Designing a minibinder against a bacterial DUF3168 domain-containing protein

Target sequence: MIRNVPLTAVQAAVYKALSSNIRGYNVYDDSTPFEDGELVDSRYLVIGETTGKPSSAKRDCPVWEVTVNINAFSNYHGKKELDEMLDDIVQVLTGSAELEQIEIAGYYFHGLEIDMVEAFKEEYEDGTVWQHGVVRVIVKVEQKEM

Starting binder sequence: MSERERRRLEYARRIAEKIAKKAEKAGVTPEEVEAAIEKLERRVREEPEVDVVSFMPEFAMDLARLAKEKRQ

This is the structural model for those sequences.
Amino acid sequence: MIRNVPLTAVQAAVYKALSSNIRGYNVYDDSTPFEDGELVDSRYLVIGETTGKPSSAKRDCPVWEVTVNINAFSNYHGKKELDEMLDDIVQVLTGSAELEQIEIAGYYFHGLEIDMVEAFKEEYEDGTVWQHGVVRVIVKVEQKEM
Amino acid sequence: MSERERRRLEYARRIAEKIAKKAEKAGVTPEEVEAAIEKLERRVREEPEVDVVSFMPEFAMDLARLAKEKRQ
């Protein structure tokens, strides 16, 4: 039996859901909005590390719990904009219409849950401050038989 | 070095090199880029529980400062 690892497929599905439904700022999957020698976005999302854990005891019935970190960054003075961005992420990923449309190539989608939401301030050497939030989701998928 | 640490450093460098290519087009030298990447790699090693993406705004701002200096 050939086992497939769902990390790329789940990350792509999360990226598609966020990028298709969030307006007003960009979603990146592994990049930073650096253009023309400048950091050009004042707020944006980046999908960070994605990990997977098999949750089935049987070798032939691979169910996976895939953890995806969604990072939000905002240079607004204060937490309001970041909090709104975190709400946007949660609303998109837990909205019933968006959930019903999640398709993960090669896998049955079993569900998505929010595992953790954190927010903190990042201070840099030049005195610049960025608000940083993390929404961690767990996506349950089952490998389709081949 | 652990396999996880190695993979995190490889990931950091891959992302950083995408930004670095744009910074070089803006005039940042290869030596300056490598110094910025070495700083990033130190941050990644020092904070193994922090997502690599968390360090990228600082890396980008370091390169942006250098690029701005070249436009004078």

All structures and outcomes described here are predictions from a structural model, and none has been verified by measurement.

1. Problem: Suppose the S54F/A60R variant is claimed to be a better binder than the starting design. Agree or disagree? Solution: Disagree; it is predicted to bind far worse. Binder S54 grazes target N71, F73, E122 and H132, while binder A60 grazes target T32, F34 and L39. The variant cannot be placed reliably on the target. Crowding at 54 or a charge beside hydrophobic residues at 60 could be responsible. The starting sequence remains the working design, on which the next step builds.

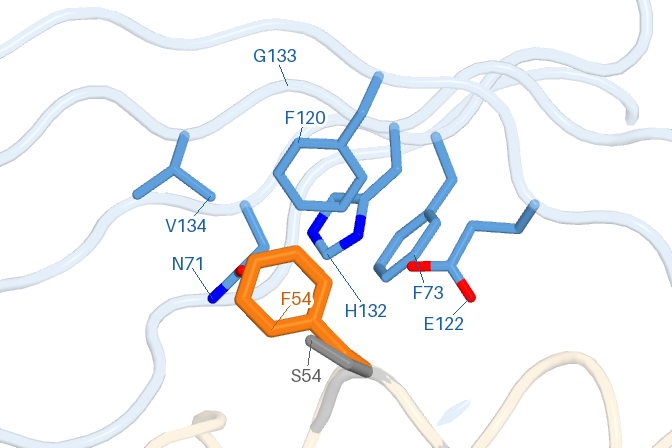
S54F, overlaid on the earlier pose near target N71, F73, E122 and H132, with the old side chain gray, the new one orange and target residues blue. In every panel, a dashed line is a polar contact in that particular model; the text goes by what most predictions agree on, which may be fewer bonds.

2. Problem: True or false: compared with the working design, K22Q/D51I changes binding very little. Solution: False; predicted binding deteriorates. Binder K22, in helix 1, forms a salt bridge with target E35 and a hydrogen bond to the target F34 backbone. Binder D51, in a loop, hydrogen-bonds to target N69 and the backbone of target E49. The variant has no dependable pose, plausibly because glutamine lacks the charge and isoleucine lacks the polar group that these contacts use.

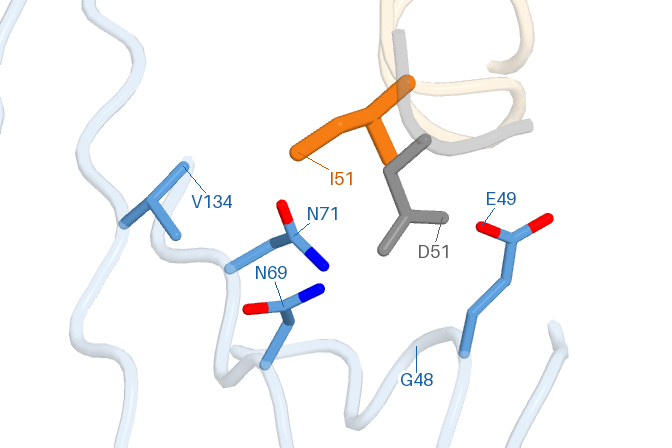
D51I beside target G48, E49 and N69.

3. Problem: Does the M61K variant gain or lose affinity for the target? Solution: It gains a great deal of predicted affinity. Binder M61, in helix 3, rests against target Y124, T128 and W130. Lysine keeps the packing with Y124, forms a salt bridge with target D126 and hydrogen-bonds to T128. It seems to suit a site that offers an aromatic ring for its carbon chain and polar partners for its charged tip. Elsewhere, binder R8 and V52 gain contacts with target E49, while binder K22 loses its packing against target E35. M61K joins the working design.

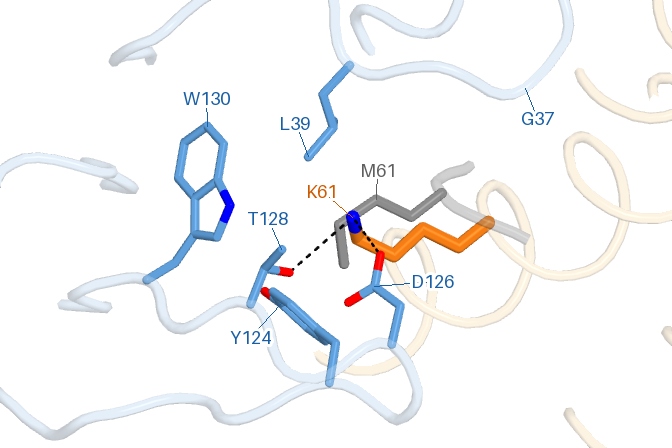
M61K among target Y124, D126, T128 and W130.

4. Problem: The claim is that R42K/V52P binds better than the working design. Agree or disagree? Solution: Disagree; it is modelled to bind worse. Binder position 42, in helix 2, makes no lasting target contact with either side chain. Binder V52, in helix 3, packs against target E49 and hydrogen-bonds to it through the backbone, whereas proline only brushes it. Binder R8 also loses its packing there. Proline's lack of a backbone NH is a likely cause, and new contacts from binder Y11 and I19 apparently do not compensate.

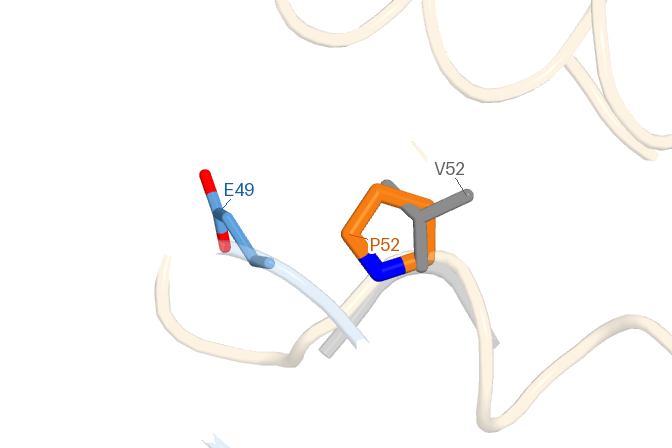
V52P next to target E49.

5. Problem: True or false: S54M makes little difference to the working design's binding. Solution: False; computed binding deteriorates sharply. Binder S54, in helix 3, lies just within reach of target N71, E122 and H132, and methionine there leaves no credible pose. Together with step 1, this suggests that the largely polar spot has little room for a big hydrophobic side chain.

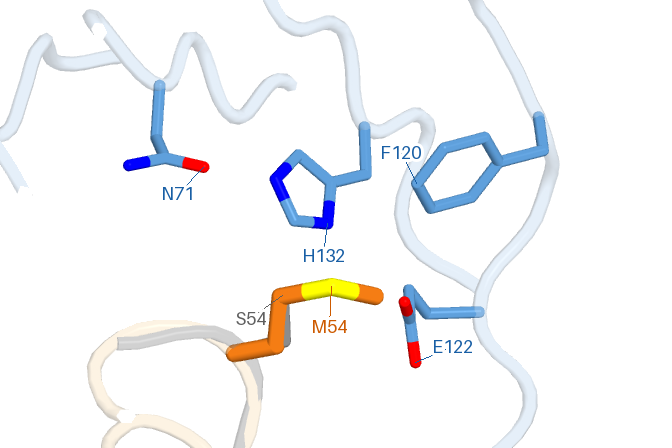
S54M facing target N71, F120, E122 and H132.

6. Problem: Tell me whether the M56W variant gains or loses affinity. Solution: It is predicted to lose heavily. Binder M56, in helix 3, has only a glancing contact with target T32, yet with tryptophan the binder's placement becomes uncertain. That contact explains little, though a rigid double ring may not fit where flexible methionine does.

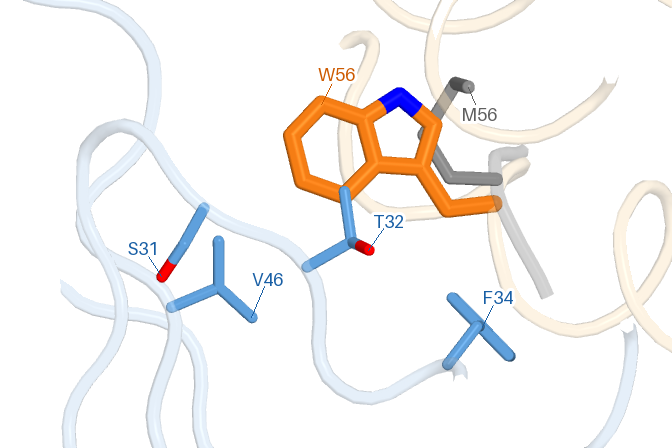
M56W near target S31, T32, F34 and V46.

7. Problem: V50S/D62P is said to make a better binder than the working design. Agree or disagree? Solution: Disagree; expected binding is far worse. Binder loop position 50 skims target E49 as either valine or serine. Replacing binder D62 removes a negative charge close to target E125, which looks helpful, but proline within helix 3 may distort it. Consistent with that, binder V52 loses its hold on target E49 and binder V53 its packing against target F73, although binder R71 gains a hydrogen bond to the target D36 backbone. Neither mutation is tested alone.

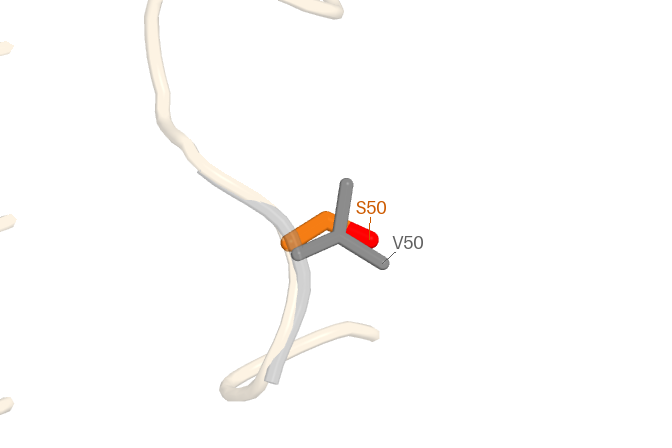
V50S, with no target residue close enough to be drawn.

8. Problem: True or false: M56Y leaves binding much as it is in the working design. Solution: False; predicted binding falls steeply. The light touch of binder M56 on target T32 gives way to a complex that cannot be modelled with confidence. Tyrosine and tryptophan fare alike, which strengthens the inference that bulky aromatic rings fit poorly here.

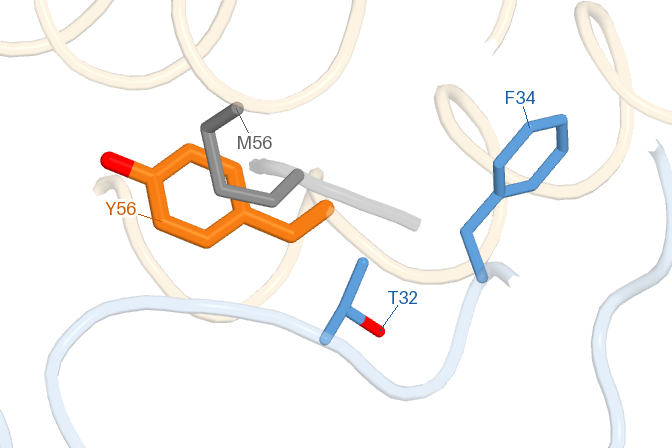
M56Y beside target T32 and F34.

9. Problem: Does D51I/A64Y gain or lose affinity relative to the working design? Solution: It loses much of its computed affinity. Binder D51 hydrogen-bonds to target N69, N71 and the E49 backbone, while binder A64, in helix 3, sits against target G37. No reliable pose emerges for the variant. Isoleucine cannot make aspartate's side-chain hydrogen bonds, and tyrosine may be too large so close to the target loop, so either mutation could contribute.

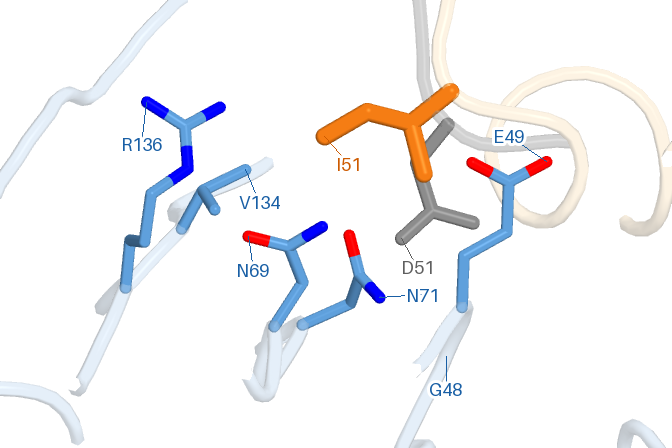
D51I near target G48, E49, N69 and N71.

10. Problem: Consider the claim that P57F/A60I is a better binder than the working design. Agree or disagree? Solution: Agree, it is predicted to bind better. In helix 3, binder P57 contacts target F73 and Y124; phenylalanine keeps both and also reaches target L39, Y44 and W130. Binder A60 contacts target F34, and isoleucine extends this to target T32 and L39. Both appear to fill out a hydrophobic patch, though neither can be credited alone. Among other shifts, binder R65 replaces binder K39 as the salt-bridge partner of target E125. Both mutations join M61K in the working design.

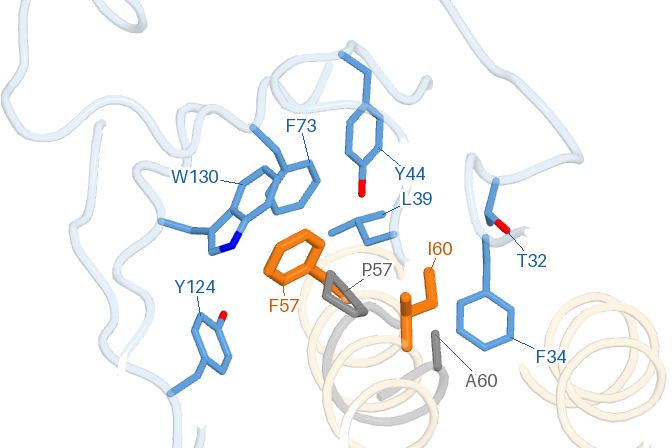
P57F/A60I against target T32, F34, L39, Y44, F73, Y124 and W130.

11. Problem: True or false: compared with the working design, R8K changes binding very little. Solution: False; modelled binding weakens. Binder R8, in helix 1, both packs against target E49 and forms a salt bridge with it. Lysine keeps only the salt bridge, and binder Y11 and V52 lose their contacts with E49 too. Arginine's broad, flat tip may organize this cluster in a way that charge alone cannot.

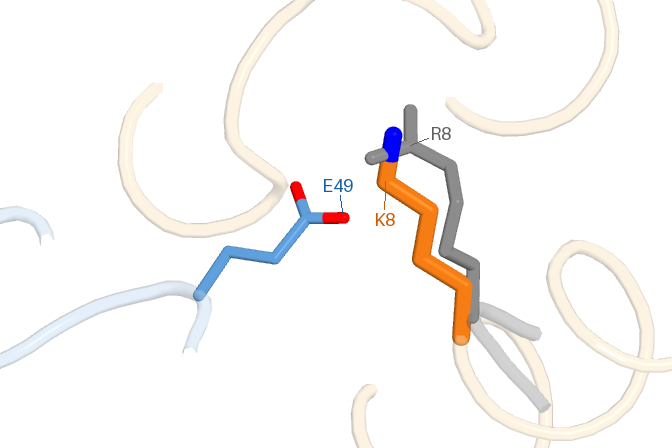
R8K next to target E49.

12. Problem: Say whether the A26D/D51K variant gains or loses affinity. Solution: It suffers a large predicted loss. Binder A26, in helix 1, lightly touches target D36 and G37. Binder D51 lies near target E49, so reversing its charge looks attractive, yet the variant has no trustworthy pose. The aspartate's hydrogen bonds may outweigh that repulsion, or the new binder D26 may repel target D36.

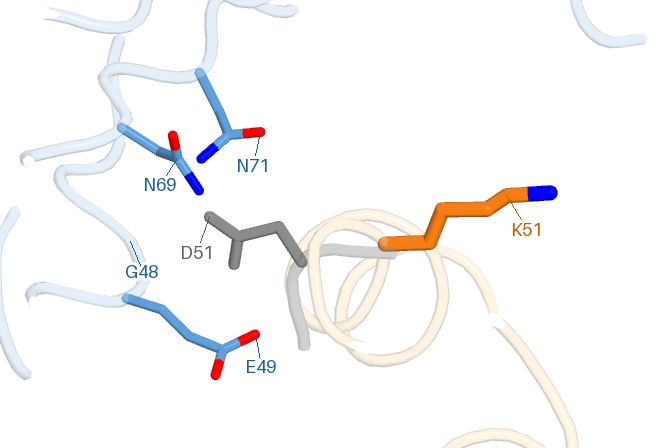
D51K, overlaid on the earlier pose near target G48, E49, N69 and N71.

13. Problem: The claim is that I19V/F57Y improves on the working design's binding. Agree or disagree? Solution: Disagree; it is computed to bind far worse. Binder I19, in helix 1, leans on target T32 and F34, and binder F57 occupies the target's aromatic patch. Small as the mutations are, the variant cannot be positioned confidently. Valine may leave a gap, or tyrosine may bury a hydroxyl without a partner; this step cannot separate the two.

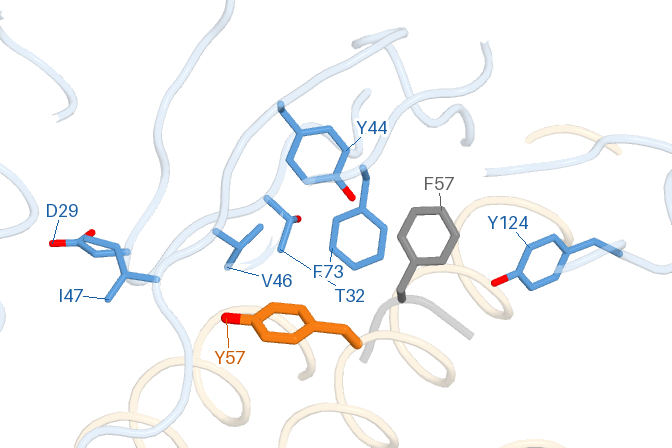
F57Y, overlaid on the earlier pose among target Y44, V46, F73 and Y124.

14. Problem: True or false: E38K/I60R has little effect on the working design's binding. Solution: False; predicted binding deteriorates greatly. Binder E38, in helix 2, has no persistent target contact, whereas binder I60 nestles against target T32, F34 and L39. The variant's pose is unresolved. Arginine's charge in that mostly hydrophobic site is the likelier cause, although here, as in step 1, it comes with another mutation.

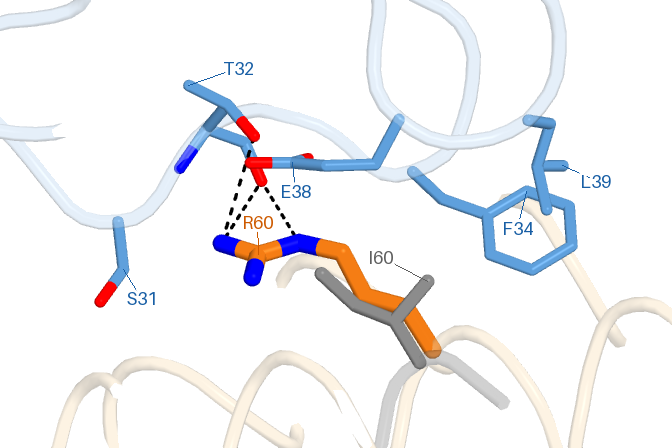
I60R near target T32, F34 and L39.

15. Problem: Does the I60L variant gain or lose affinity for the target? Solution: It loses affinity in the prediction. Leucine keeps the contacts of binder I60 with target T32 and F34 but drops target L39, and binder Y11 no longer packs against target E49. Since both side chains are hydrophobic and equal in size, the position of the branch probably matters.

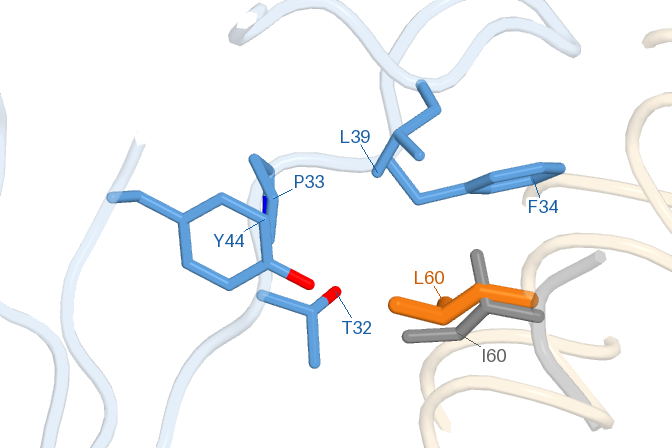
I60L beside target T32, F34 and L39.

16. Problem: Suppose A67E is claimed to bind better than the working design. Agree or disagree? Solution: Disagree; it is expected to bind far worse. Binder A67, in helix 3, lies against target G37, and glutamate there leaves no convincing pose. Target D36 and E38 flank that glycine, so a longer, negative side chain probably meets both crowding and repulsion.

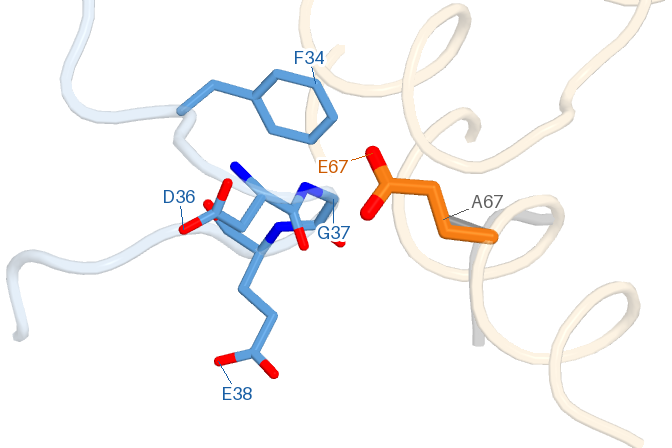
A67E, overlaid on the earlier pose near target F34, D36, G37 and E38.

17. Problem: True or false: relative to the working design, R8A hardly alters binding. Solution: False; predicted binding drops sharply. Alanine loses both the packing and the salt bridge of binder R8 with target E49, and binder Y11 and V52 again let go of that residue. Binder R4 picks up a salt bridge with E49 and binder I15 meets target D30, apparently without making up the loss. The milder result with lysine suggests that both charge and shape count.

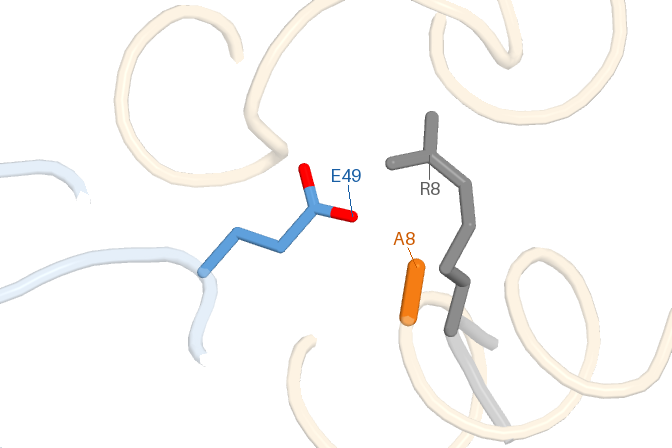
R8A near target E49.

The best design overall carries P57F/A60I/M61K and is predicted, with a confidently modelled interface, to bind far better than the start.

Final sequence: MSERERRRLEYARRIAEKIAKKAEKAGVTPEEVEAAIEKLERRVREEPEVDVVSFMFEFIKDLARLAKEKRQ

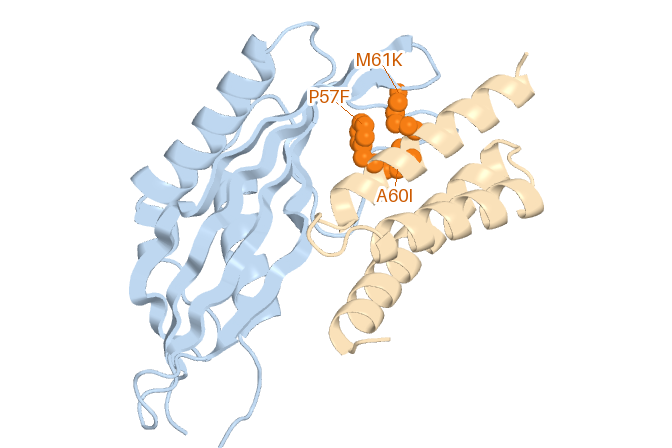
The whole final complex, with the target pale blue, the binder pale orange and the side chains that differ from the start as orange spheres.

For this target, the predictions favor a hydrophobic center on binder helix 3: phenylalanine at 57 against target L39, Y44, F73, Y124 and W130, isoleucine at 60 against target T32, F34 and L39, and valine at 53 against target V46, N71 and F73. Binder I19, A23 and L63 add packing around target F34. Beyond that center, they favor positive side chains facing the target's acidic residues, pairing binder K61 with target D126, R8 with E49, K22 with E35, R65 with E125 and R71 with E38. They also favor keeping the hydrogen bonds of binder D51 and the V52 backbone, and small side chains at binder positions 54 and 67.

In the binder, the predictions argue against large aromatics at 56, methionine at 54, leucine at 60, glutamate at 67 and shortening R8. With less certainty, because the mutations come in pairs, they also argue against proline at 52 or 62, tyrosine at 57 or 64, arginine at 60 and replacing D51.